The target was a DUF3467 domain-containing protein from Capnocytophaga.

Target sequence: MEKVTKKEINIEIDDKVASGTYANMVVVNHSDSEFVLDFISIMPGMPKARVVSRMILSPQHAKELMQNLSSNLYQFEHDKELPTDEEVFGKQAHFSTSGEA

Starting binder sequence: SRSRSNLVSILVDLRGIADSEVVKQVLDTIKEYVSQAPEGDEVIVNLVLPKDKISPEDLEEIRRVLKELGVRYDINLVDN

Here is the predicted structure of the unmutated complex.
């Protein structure tokens, strides 16, 4: 049994999860060995706030999540600067792999 | 050697839905996490609030409660 690689794991997403969940509050906490992220929904007209998801990450995974978020935010912010130039086409939209416009 | 000085970070963004009941729920939730935090842990609260929608009374209540709880906090009033 190959336990080092999980390349044969297909990724599926339940329809309920695919819709996503609104969260406007996040609590980040940790112990000696785990990071805990509570995603919380606070809605008008509801009597209580709800923890809609609790994610438990190793410290290494939490660090990688932070780094990935930072990289994604950097690209997001710089994508907003890109189109000055003739809205250049194709190329811009183009982290598509194919490379043509 | 610093396991008892863990950090609890609470991030809140109410730009779409700030009203007094939501503010109350936010504060109650923060109080719950503060009460559950082990002694010695630090709690930091960052709130983004809609400047034009948050009432002065609610803003003052937020400040009062966060000061009473003794947490480090930052309140960022932004346009909607």
């Amino acid at each position: 049994m190959e336990k080092v690689t999980k390349k044969e794991i297909n990724i599926e997403i339940d329809d309920k999860v695919a819709s996503g969940t609104y969260a406007n509050m996040v609590v980040v906490n940790h112990s000696d060995s785990e990071f805990v992220l509570d995603f919380i929904s606070i809605m008008p007209g509801m009597p209580k706030a709800r923890v809609v998801s609790r994610m438990i990450l190793s410290p290494q995974h939490a660090k990688e999540l932070m780094q990935n978020l930072s990289s994604n935010l950097y690209q997001f912010e710089h994508d907003k600067e890109l189109p000055t130039d003739e809205e250049v086409f194709g190329k811009q939209a183009h982290f598509s792999t194919s490379g043509e416009a | 050697s610093r396991s008892r000085s863990n950090l609890v970070s609470i991030l809140v963004d109410l730009r779409g839905i700030a009203d007094s009941e939501v503010v109350k729920q936010v504060l109650d939730t923060i109080k719950e996490y503060v009460s559950q935090a082990p002694e010695g842990d630090e709690v930091i609260v960052n709130l983004v609030l809609p400047k034009d929608k948050i009432s002065p009374e609610d803003l003052e209540e937020i400040r009062r409660v966060l000061k009473e709880l003794g947490v480090r906090y930052d309140i960022n009033l932004v346009d909607n």

All structures and outcomes described here are computed predictions, and none has been checked by experiment.

## Design 1

Together, S3G, I17E, Q25V and K67R were predicted to leave binding about the same. Q25, in the binder's first helix, had packed against target I42 and K48 and hydrogen-bonded to the backbone of target M46. Valine could not make that bond but added contact with target A49, perhaps an even trade. Binder loop residue 17 moved from target Y22 to P44, and binder N6 stopped packing against target H30. Positions 3 and 67 made no lasting contact. The starting binder remained the template for further mutations.

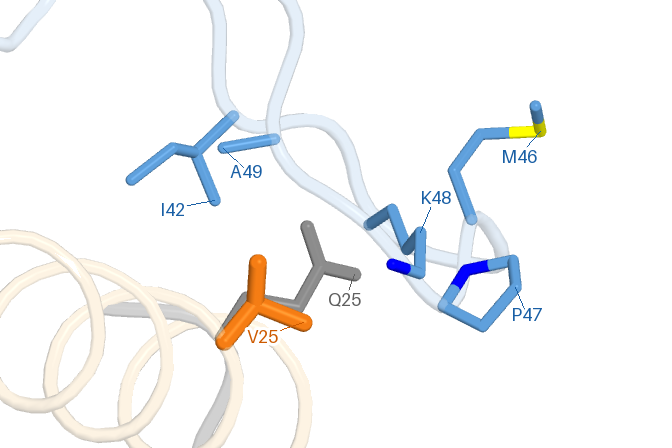
Q25V near target I42 and M46 to A49, with the old binder laid onto the new pose, the old side chain gray, the new one orange and target residues blue. The close-ups each come from a single predicted structure, whose polar contacts are dashed; the text follows the consensus of the predictions, so the two can differ.

## Design 2

V8A, D19E and V26I were predicted to impair binding. The complex could no longer be modelled with confidence, so only the old contacts offered clues. V8, on the binder's first strand, had rested against target N29, and alanine offers less surface. Binder V26 had packed against target I42 from the helix, while loop residue D19 only grazed target P44. The mutations were discarded.

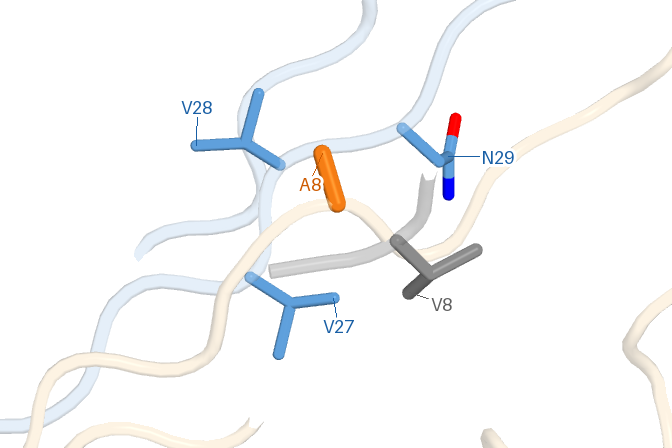
V8A beside target V27, V28 and N29.

## Design 3

The combination of R2P, G16M and V71A was predicted to improve binding. The interface changed little: the new methionine, in a binder loop, brushed target Y22, while binder I17 lost its packing there. Loop positions 2 and 71 had no stable contact before or after. These contacts did not explain the gain. The design became the template.

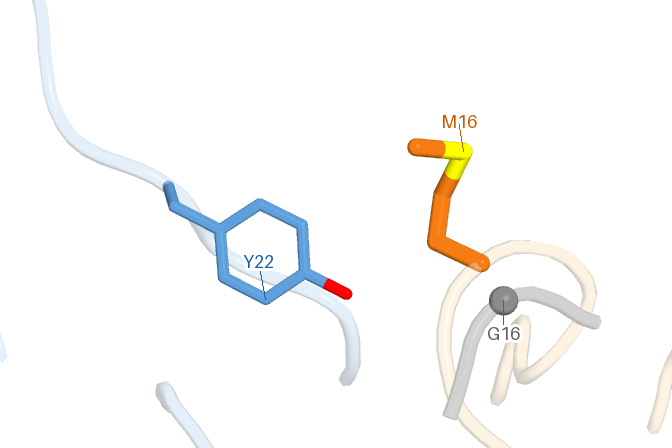
G16M near target Y22.

## Design 4

L7I, I10V and Y33S were predicted to impair binding severely, and no reliable pose emerged. I10, on the binder's strand, had packed against target M25 and V27. Y33, on the helix, had covered target V27 and I40 and hydrogen-bonded to D38. Shrinking both plausibly left this hydrophobic patch poorly covered, and serine is probably too short to reach the aspartate. Binder L7 had only skimmed target V28 to H30. The template was kept.

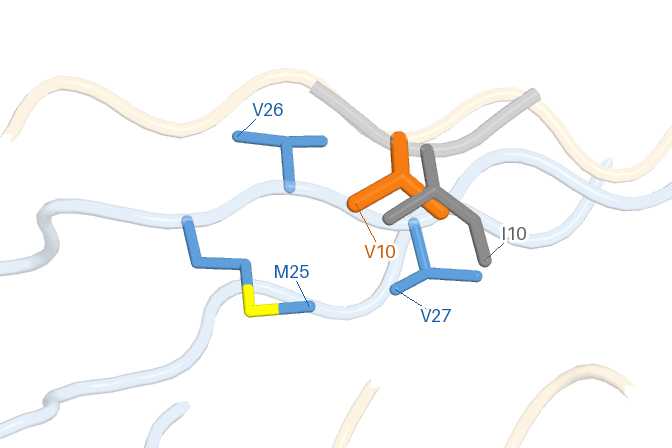
I10V beside target M25, V26 and V27.

## Design 5

A large predicted loss of binding followed N6L, L7F and L14Y. The binder shifted on the target. L6 packed against target V27 in place of the hydrogen bonds from N6 to target H30, and Y14 lost a light touch on target N24. F7 packed against target V28 and took over the backbone hydrogen bond that binder S9 had made there. Binder L11 lost its backbone bond to target V26, and binder I10 left target V27.

This suggested that the paired strands had slipped out of register, a cost that a new bond from binder Q25 to the backbone of target M43 did not appear to offset. The template stood.

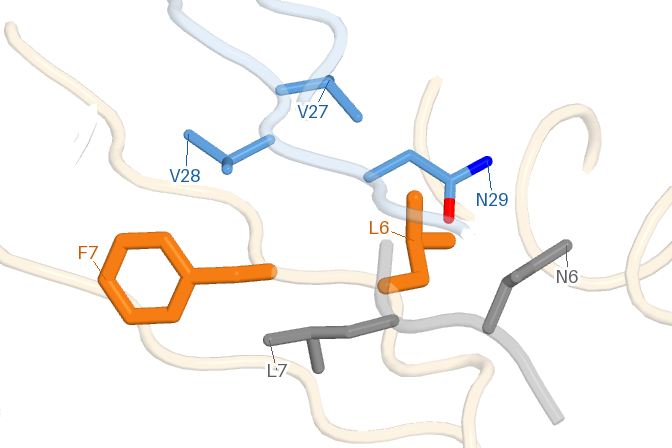
L7F and N6L near target V27, V28 and N29, with the old binder laid onto the new pose.

## Design 6

D13S, E21D and Y33L were predicted to impair binding strongly, leaving the binder's placement uncertain. Leucine at 33 kept a hydrophobic side chain but lacked the hydroxyl that had bonded to target D38. Binder E21, in the helix, had packed against target P44 and bonded to the backbone of G45, which a shorter aspartate might not reach. Binder D13 had paired with target N24 through its backbone, so the role of its side chain was unclear. None was retained.

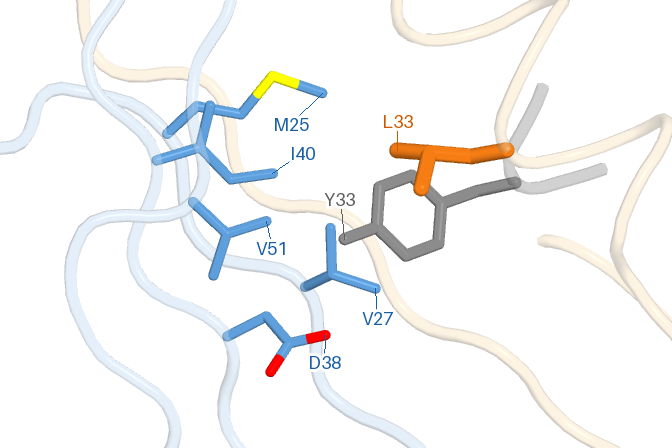
Y33L among target M25, V27, D38, I40 and V51.

## Design 7

With L7T, I10W, E21Y and V26I, predicted binding was greatly impaired. There was no trustworthy pose to inspect. Tryptophan may have been too bulky for the space I10 occupied against target M25 and V27. Since valine had also appeared in a poor design, this site might need a close fit. The other mutations clouded that inference, as they altered residues beside target V28, P44 and I42. The template was unchanged.

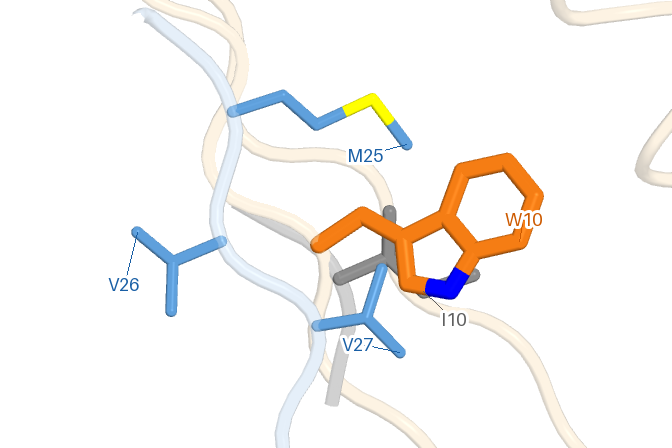
I10W beside target M25, V26 and V27.

## Design 8

Three helix mutations, V22T, Q25T and V26F, had little net effect on predicted binding. T22 kept contact with target I42 and P44 but lost M43. T25 gave up the bond to the backbone of target M46 and added packing against K48 and A49. The larger F26 reached target M25 as well as I42. Elsewhere, binder I17 gained target I42 and binder E21 stopped packing against target P44. This face of the helix seemed to tolerate repacking, but the mutations were not adopted.

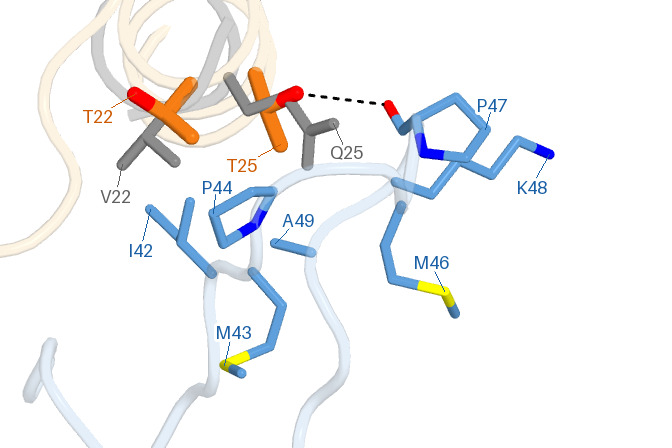
Q25T and V22T near target I42, M43, P44 and M46 to A49.

## Design 9

N6H, E21D and I30K were predicted to impair binding sharply, and the model gave no dependable arrangement. Binder N6 had made hydrogen bonds to target H30, and E21D again shortened the side chain that reached target G45. Binder I30 lay in the helix at the edge of target M25, where lysine may have put a charge in hydrophobic surroundings. The causes could not be separated, and the template was retained.

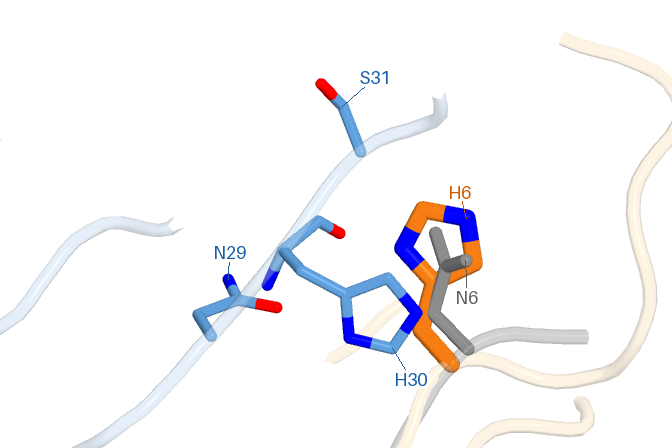
N6H beside target N29, H30 and S31.

## Design 10

L7V, V8E and D19E were predicted to impair binding. Several contacts nevertheless grew: E8 packed against target V27 as well as N29, E19 settled against target P44, and binder I17 regained target Y22. V7 remained peripheral, and binder N6 lost its bond to the backbone of target H30. A carboxylate against the nonpolar target V27 may have been costly, although D19E was also shared with design 2. The design was set aside.

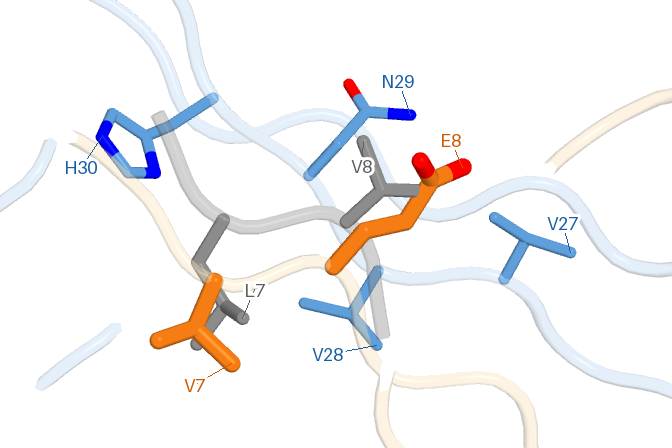
V8E and L7V along target V27 to H30.

## Design 11

Predicted binding fell steeply with S9H, D13K and L14I. No pose was convincing. Binder S9 and D13 had formed the two ends of the strand pairing, with target V28 and N24, and binder L14 had just reached target N24. Backbone bonds need no particular side chain, but a bulky ring or a reversed charge may have disturbed the way the strands met. The template stayed in place.

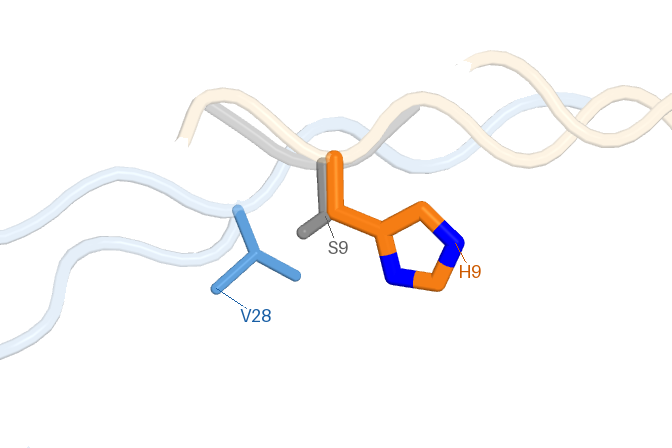
S9H beside target V28.

## Design 12

L7A, I10Q and L14V were predicted to impair binding heavily, with the binder's position unresolved. Glutamine put a polar amide where isoleucine had met target M25 and V27, and burying such a group without a hydrogen-bond partner is usually unfavorable. Binder positions 7 and 14 had made only light contacts, though their shorter side chains could also have contributed. The mutations were dropped.

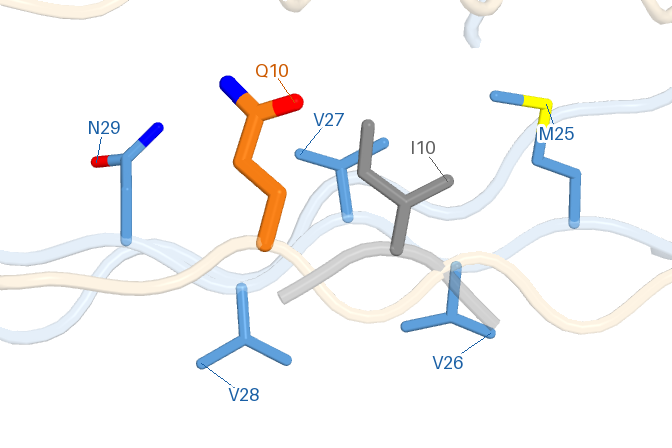
I10Q near target M25 to N29, with the variant laid onto the earlier design's pose.

## Design 13

S9T, L11A and V12A, all on the binder's first strand, were predicted to improve binding. T9 and A11 preserved the backbone bonds to target V28 and V26, although A11 no longer packed against the latter. A12 still touched target M25. Binder Q25 gained a bond to the backbone of target M43, while binder N6 lost its bond to the backbone of target H30 and binder E21 stopped packing against target P44.

Threonine favors strands, and the smaller alanines may have let the chains settle together, but no single mutation could be credited. This design became the template.

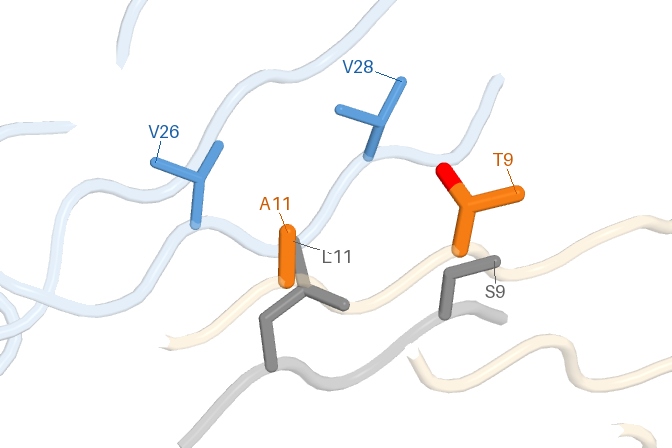
L11A and S9T opposite target V26 and V28.

## Design 14

T9W, T29F and I75H were predicted to impair binding substantially. W9 kept its backbone bond and added packing against target V26 and V28, and binder V8 gained contact with target N29. F29, in the helix, reached target I40 in addition to M25 and A49. However, binder Y33 lost its packing against target D38 and I40, and binder V22 lost target I42. The phenylalanine may have crowded its neighbor on the helix. Position 75, in the third strand, had no steady contact with the target. The template was kept.

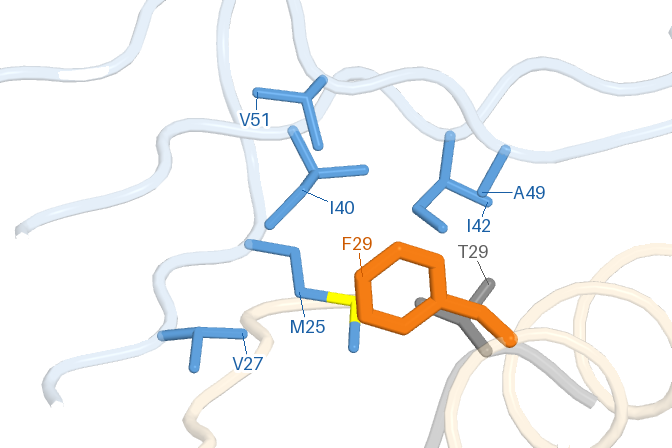
T29F among target M25, V27, I40, I42, A49 and V51.

## Design 15

Combining N6G, Q25V, V26L and N46K was predicted to improve binding. V25 exchanged glutamine's bonds to the backbone of target M43 and M46 for packing across target I42, P47, K48 and A49. L26 reached target M25 while keeping I42. Binder L14 now packed against target N24, and binder V22 lost target I42. Positions 6 and 46 had no persistent contact before or after.

Broader hydrophobic coverage was a plausible explanation. Q25V had been part of the neutral design 1, so any benefit may have depended on the accompanying mutations. All four entered the template.

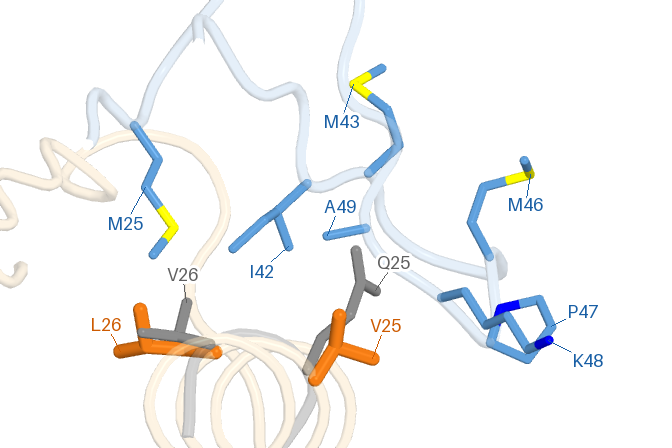
Q25V and V26L near target M25, I42, M43 and M46 to A49.

## Design 16

A11M, T29I and Y33L were predicted to impair binding markedly. M11 kept the backbone bond to target V26, and I29 added target I42 to its contacts. L33, however, touched only target V27, losing I40 and both the packing and the hydrogen bond with D38. Binder V22 also left target P44, and binder V25 left target I42. The lost contacts suggested that leucine could not replace tyrosine's combination of a broad ring and a polar tip. The template did not change.

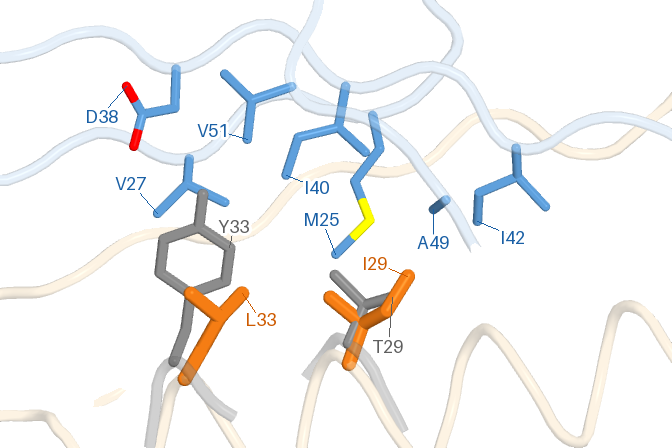
T29I and Y33L among target M25, V27, D38, I40, I42, A49 and V51.

## Design 17

For A11W, D13T and T29D, the prediction was a severe impairment of binding. The modelled complex was too uncertain to interpret. Aspartate placed a charge where binder T29 had packed against the nonpolar target M25 and A49. The other two mutations fell on residues paired with target V26 and N24, where tryptophan's bulk may have interfered. None was carried forward.

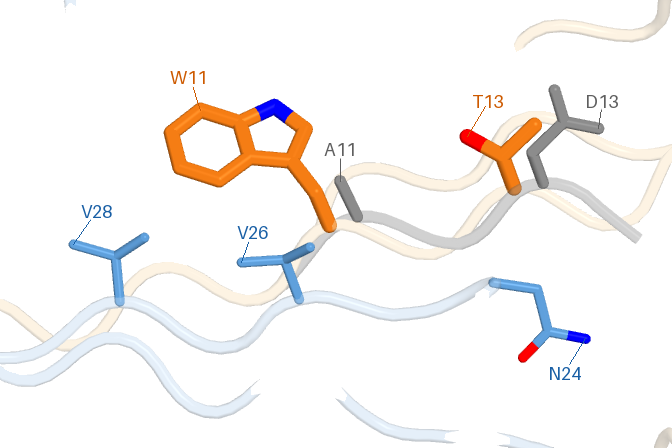
A11W and D13T opposite target N24, V26 and V28.

## Design 18

T9L, A12M and Y33M were predicted to impair binding greatly, and no credible pose was found. Methionine at 33 could not supply tyrosine's hydrogen bond to target D38. On the strand, M12 may have crowded target M25, and L9 replaced a strand-favoring residue opposite target V28. The template was retained.

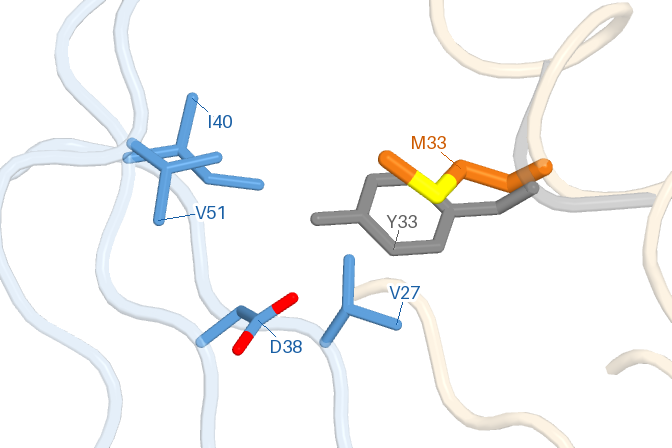
Y33M near target V27, D38, I40 and V51, with the variant laid onto the earlier design's pose.

## What the predictions favored

Design 15 was the best overall, with a confidently modelled interface and predicted binding far better than that of the starting binder. It carried R2P, N6G, S9T, L11A, V12A, G16M, Q25V, V26L, N46K and V71A.

Final binder sequence: SPSRSGLVTIAADLRMIADSEVVKVLLDTIKEYVSQAPEGDEVIVKLVLPKDKISPEDLEEIRRVLKELGARYDINLVDN

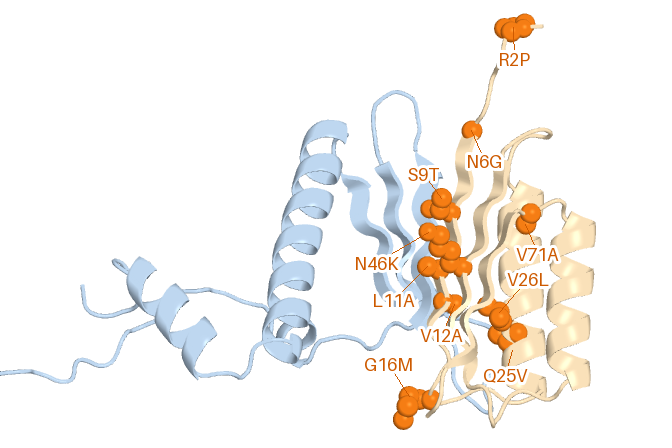
The whole final complex, with the target pale blue, the binder pale orange and side chains that differ from the start as orange spheres.

The predictions favored a binder strand held in register by backbone bonds from positions 9, 11 and 13 to target V28, V26 and N24. Compact side chains suited it, with threonine at 9 and alanine at 11 and 12, alongside the original D13 and L14. Isoleucine at 10 covered target M25 and V27, and designs with a smaller, bulkier or polar replacement all fared badly.

On the binder's helix, the predictions favored hydrophobic V25 and L26 over target M25, I42 and P47 to A49, a small uncharged T29 against target M25 and A49, and Y33 lying on target V27 and I40 while bonding to D38. Binder I17 and V22 completed the interface at target P44.

Because mutations always came in groups, individual effects remained inferences. Even so, the predictions argued against replacing binder L7, I10, D13, L14, E21 or Y33, putting bulk or charge at 29, or crowding the strand with large side chains. Extra contacts were no guarantee of better predicted binding, particularly when the strand pairing or the tyrosine's contacts were lost.